Substitutions in a nanobody against a Xanthomonas HAD family hydrolase

The target was a HAD family hydrolase from Xanthomonas.

Target sequence: MPDRVGIIGLMDYLAAQRMPRAVATSTQRPLALRKLEAADLLWRFDAVCTASDVVHPKPAPDIYLLAARTLAVDPAHCLVLEDSPTGVRAALAAGMTPIQIPDLLEPDATVRALGHRILPSLVDAQRLLEARLSG

Starting nanobody: QVQLVESGGGLVQPGGSLRLSCAASGSIFGSYRTGWYRQAPGEQRESVASMFESGSTNYADSVKGRFTISRDNAKNTVALQMNSLKPEDTAVYYCHALTIRGGRITHYWGQGTQVTVSS

All structures and outcomes described here are a model's predictions, and none was measured.

The first candidate, R104P, came out behind the starting template in the prediction. Binder R104 had hydrogen-bonded to the backbone of target T70, and with proline the model found no reliable binding arrangement. Proline cannot donate a hydrogen bond, and it may also have bent this stretch of CDR3.

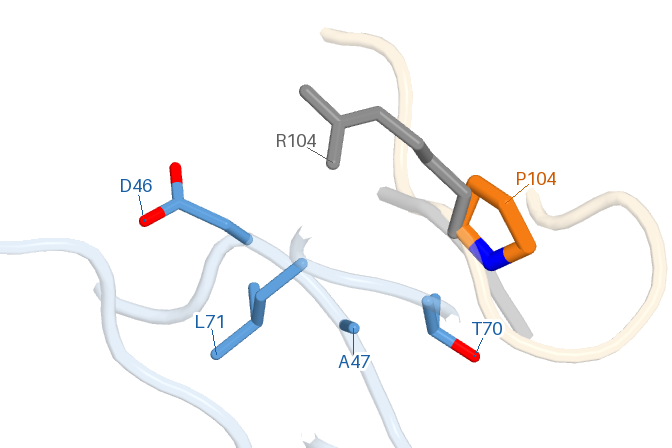
R104P, with the old side chain in gray, the new one in orange, and target D46, A47, T70 and L71 in blue. Only one of the repeated predictions is pictured each time, with dashes for its possible hydrogen bonds; the discussion ignores those that don't recur across predictions.

Y32F/H96Y was less likely to bind, by the model. Binder Y32 in CDR1 had rested against target L33 and L42, while H96 in CDR3 only grazed target W43. The variant's placement was uncertain, and the lost hydroxyl at 32 could not be separated from the larger ring at 96.

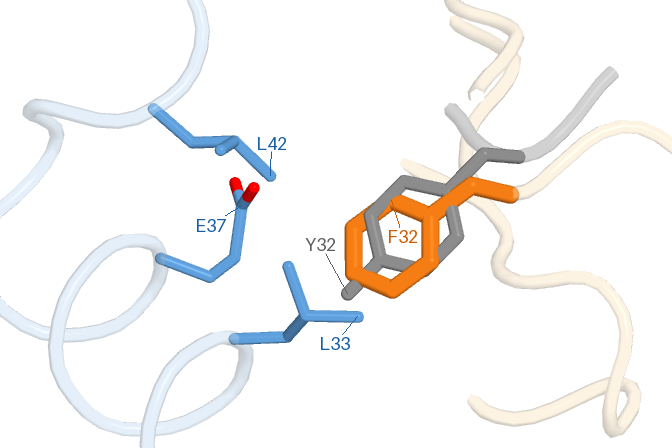
Y32F beside target L33, E37 and L42.

G102S left the prediction essentially unchanged and was not kept. Glycine and serine both just brushed target T70, so this CDR3 position seemed to have room for a small side chain but little use for it.

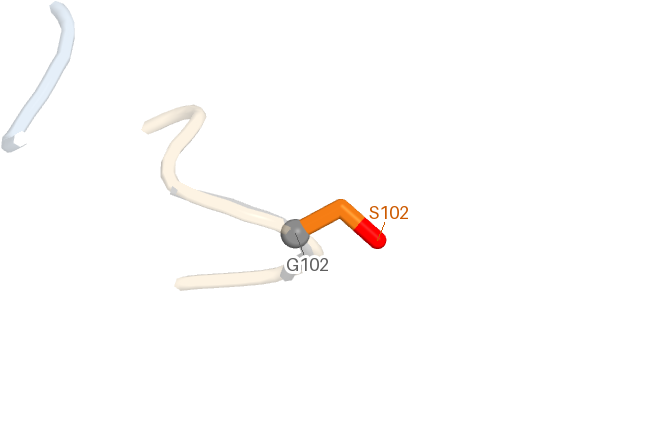
G102S, with no target residue close enough to draw.

S31D/H107N was predicted to bind much more tightly and became the template. In CDR3, H107 had hydrogen-bonded to the backbone of target W43 and F45 and lain against W43. Asparagine kept both W43 interactions and gave up the F45 bond. Position 31 in CDR1 made no lasting contact before or after.

Elsewhere, binder Y37 gained a hydrogen bond to target D40, and binder I105 reached target L42. Binder Q44 left target D12, and binder R33 stopped packing against target E37. The smaller asparagine may have let the nanobody settle differently around W43, but neither substitution was tried alone.

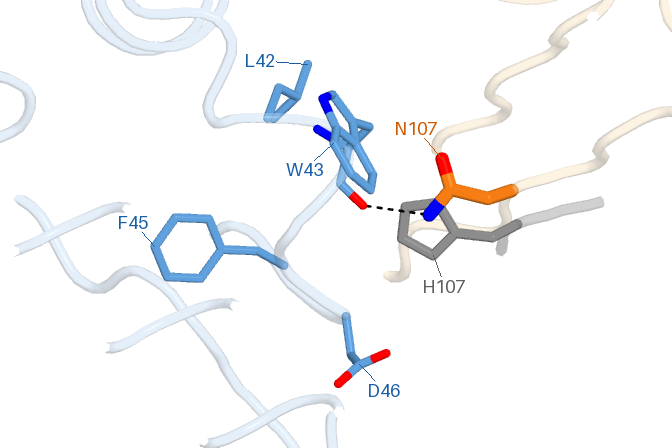
H107N with target L42, W43, F45 and D46.

L98N was expected to hurt badly. The CDR3 leucine had packed against target L42 and W43, whereas asparagine made only glancing contact with them and with target E37. A polar amide was probably a poor cover for this hydrophobic patch.

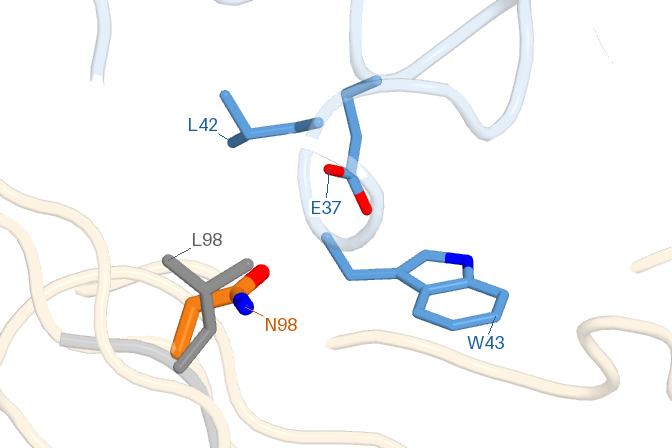
L98N near target E37, L42 and W43.

R104T came out level in the prediction, so the template stayed. Threonine lost the hydrogen bond to the backbone of target T70 and only skimmed target D46 and T70. That bond therefore looked dispensable, suggesting that the earlier trouble with proline came from its effect on the binder's backbone.

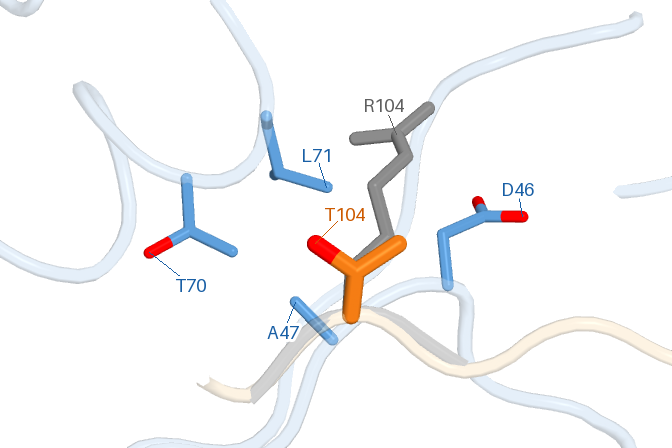
R104T alongside target D46, A47, T70 and L71.

F29S made no real difference to predicted binding and was not carried forward. Neither residue at this CDR1 position held a steady contact with the target, which may be why so large a chemical change mattered so little.

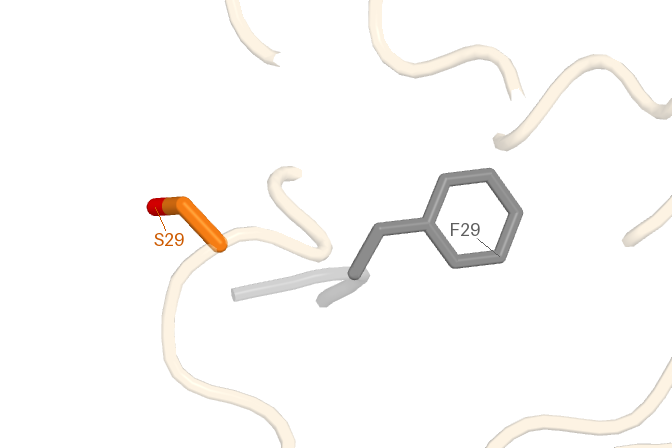
F29S, with the old binder laid onto the new pose and no target residue near enough to draw.

With I100Y/I105D, the nanobody was far less likely to bind, by the model. Both CDR3 isoleucines had touched target V48. Binder I105 also lay against target L42, F45, D46 and A47 and formed a backbone-to-backbone hydrogen bond with D46. The variant had no dependable pose. Burying a carboxylate among hydrophobic groups and beside target D46 was a plausible cause, though the bulky tyrosine may have contributed.

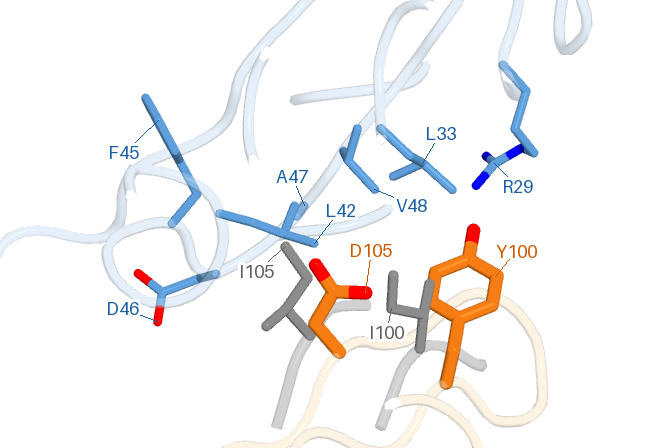
I100Y/I105D laid onto the earlier design's pose, with target residues including L33, L42, F45, D46 and V48.

N107D fell far behind in the prediction. Binder N107 had packed against target W43 and hydrogen-bonded to its backbone, but the aspartate variant could not be placed with confidence. The two side chains are nearly the same size, so chemistry was the likely problem: aspartate adds a charge and cannot donate a hydrogen bond to a backbone carbonyl, as asparagine and histidine can.

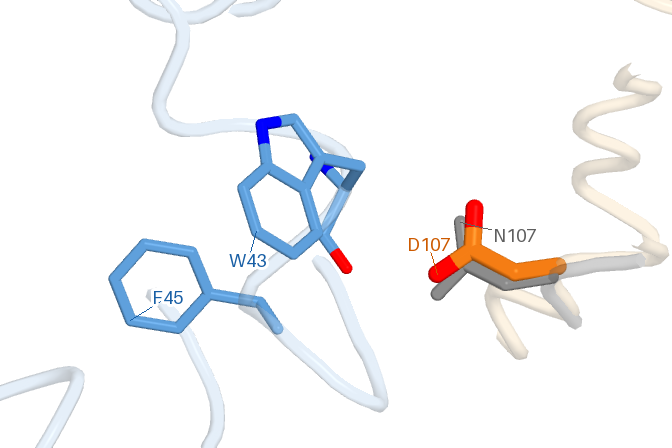
N107D next to target W43 and F45.

L98R was predicted to bind about as well as the template and was not adopted. Arginine lost the packing with target W43 but stayed against target L42 and formed a salt bridge with target E37. Binder R33 and I100 gained packing with target E37 and L42, respectively, while binder Y32 left target L33 and L42. Arginine's long aliphatic stem and charged tip probably compensated for the missing leucine in a way that the short asparagine could not.

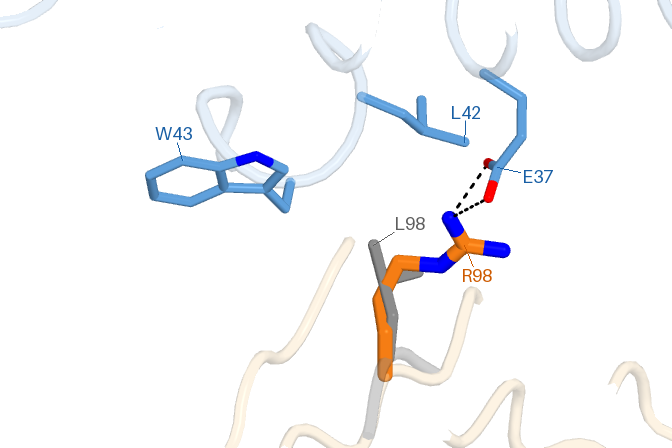
L98R with target E37, L42 and W43.

R33V/E53D came out ahead in the prediction and became the new template. Binder R33 in CDR1 had formed a salt bridge with target E37, whereas valine only grazed target E37 and L42. Position 53 in CDR2 had no steady contact in either form. Its neighbors gained, however: binder S50 hydrogen-bonded to target E37, and binder F52 extended its packing to target L33 and R34. Binder Y32 lost target L42. Removing the long arginine may have let CDR2 approach this helix, although the benefit cannot be assigned to either substitution alone.

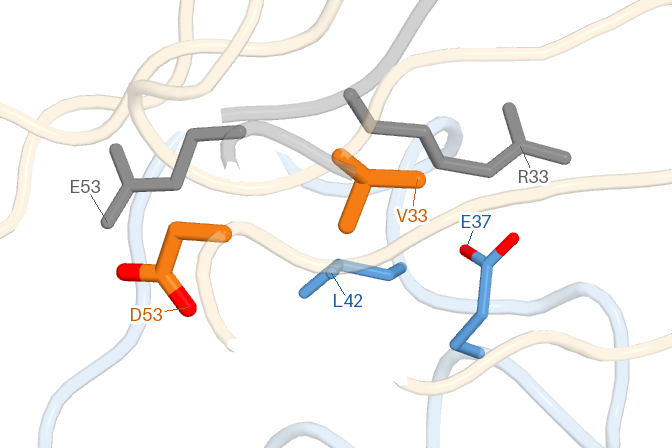
R33V/E53D with target E37 and L42.

R104T/I105F was predicted to bind much more weakly. The model could no longer settle on a pose, where previously binder R104 had bonded to target T70 and binder I105 had nestled against target L42 and F45 through V48. Since R104T alone had been neutral on an earlier template, phenylalanine was the likelier culprit. It is hydrophobic, but its rigid ring may not have fitted the space.

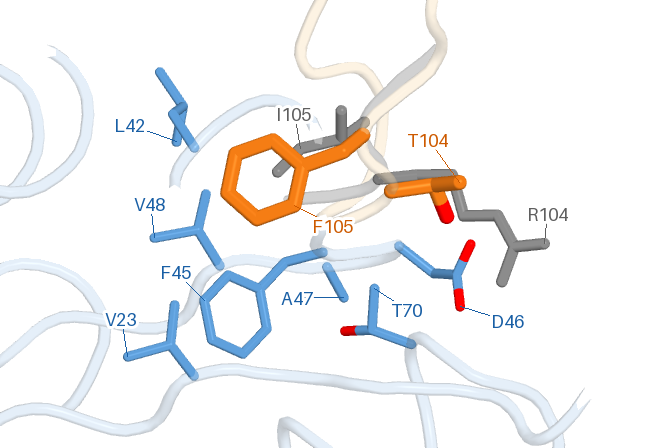
R104T/I105F laid onto the earlier design's pose, with target residues including L42, F45, D46, V48 and T70.

I100V/I105V neither helped nor hurt in the prediction, and the isoleucines stayed. Binder I100 had packed against target L33 and V48, while valine only brushed target R29 and L33. Binder V105 lost target L42 and V48 but kept F45, D46, A47 and the backbone bond. Meanwhile, binder D31 gained a salt bridge with target R29 and packing with L33, and binder S50 packed against target E37. These gains may have offset the shorter reach of the valines.

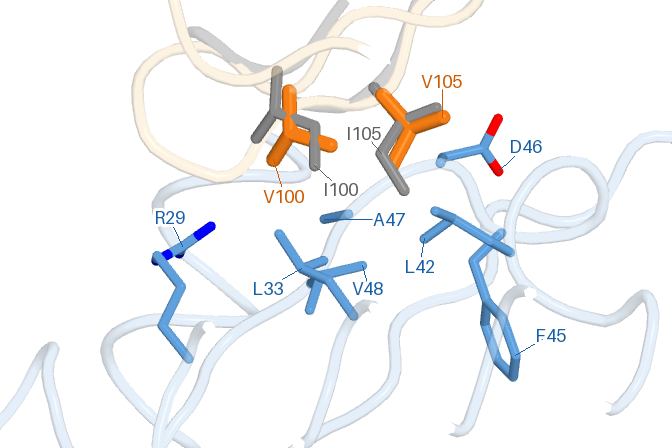
I100V/I105V with target R29, L33, L42 and F45 through V48.

F52Y was expected to hurt. The CDR2 phenylalanine had lain across target L33, R34 and E37, and tyrosine kept only E37. Binder S50 also lost its hydrogen bond to target E37, although binder Y32 regained target L42. The added hydroxyl presumably kept the ring from seating against the helix.

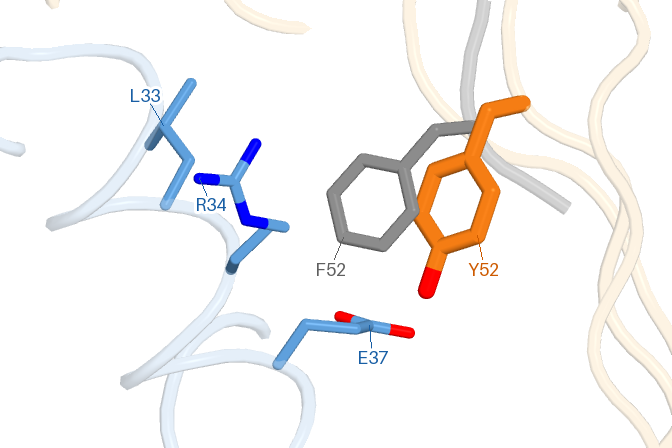
F52Y beside target L33, R34 and E37.

Y32Q/I105K came out far behind in the prediction. Binder Y32 had rested on target L33, and binder I105 had occupied its site between target L42 and V48. No trustworthy pose emerged for the variant. A charged lysine in that largely hydrophobic site would fit the earlier losses involving position 105, but removing the ring at 32 could also have mattered.

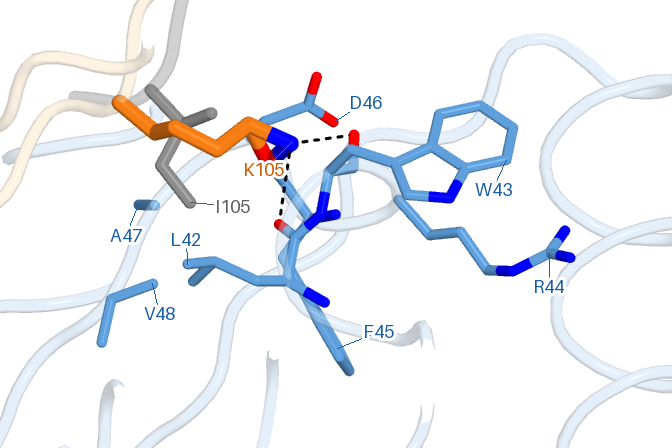
I105K with target L42 through V48.

S56V was predicted to bind more tightly and was kept. Serine at this CDR2 position had made no lasting contact, whereas valine packed against target R34, probably along the aliphatic part of its side chain. Binder D31 also gained a salt bridge with target R29, and binder S50 added packing with target E37, suggesting a closer fit along the helix.

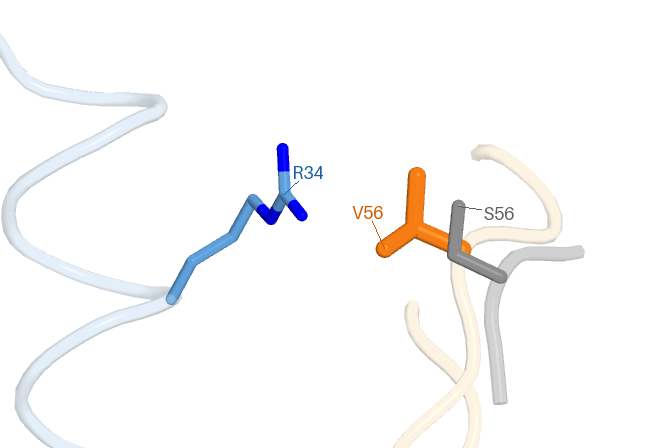
S56V next to target R34.

The best design overall carried S31D/R33V/E53D/S56V/H107N. By the model, it was far more likely to bind than the starting nanobody, and its interface was predicted with confidence.

Final sequence: QVQLVESGGGLVQPGGSLRLSCAASGSIFGDYVTGWYRQAPGEQRESVASMFDSGVTNYADSVKGRFTISRDNAKNTVALQMNSLKPEDTAVYYCHALTIRGGRITNYWGQGTQVTVSS

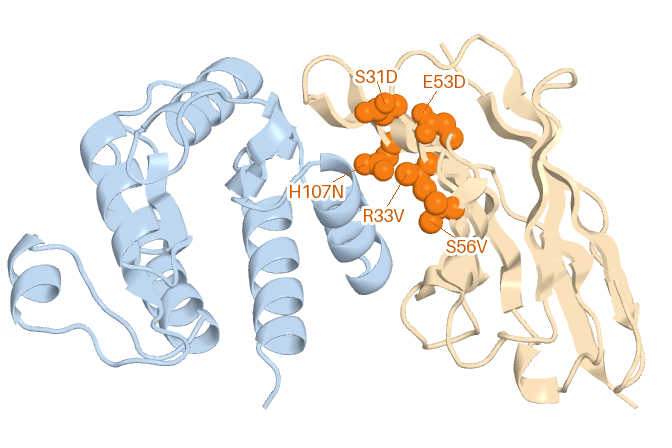
The final complex, with the target in pale blue, the binder in pale orange and the side chains that differ from the start as orange spheres.

The predictions favored a binder that engaged three neighboring parts of this target. Along target F45 to V48, binder G103 and I105 supplied backbone hydrogen bonds, and branched aliphatic side chains, isoleucine or valine, suited positions 100 and 105. Around target L42 and W43, the binder used framework Y37 and W109, a side chain at 98 with enough nonpolar length to pack, and a neutral hydrogen-bond donor at 107. On the target helix from R29 to E37, the favored binder combination was D31, V33, S50, F52 and V56.

The predictions argued against proline at binder position 104, asparagine at 98, aspartate at 107 and tyrosine at 52. Charged or aromatic residues at 105 also looked worth avoiding, though they were only tried alongside other substitutions. Serine at binder positions 29 or 102 and threonine at 104 were tolerated without predicted gain.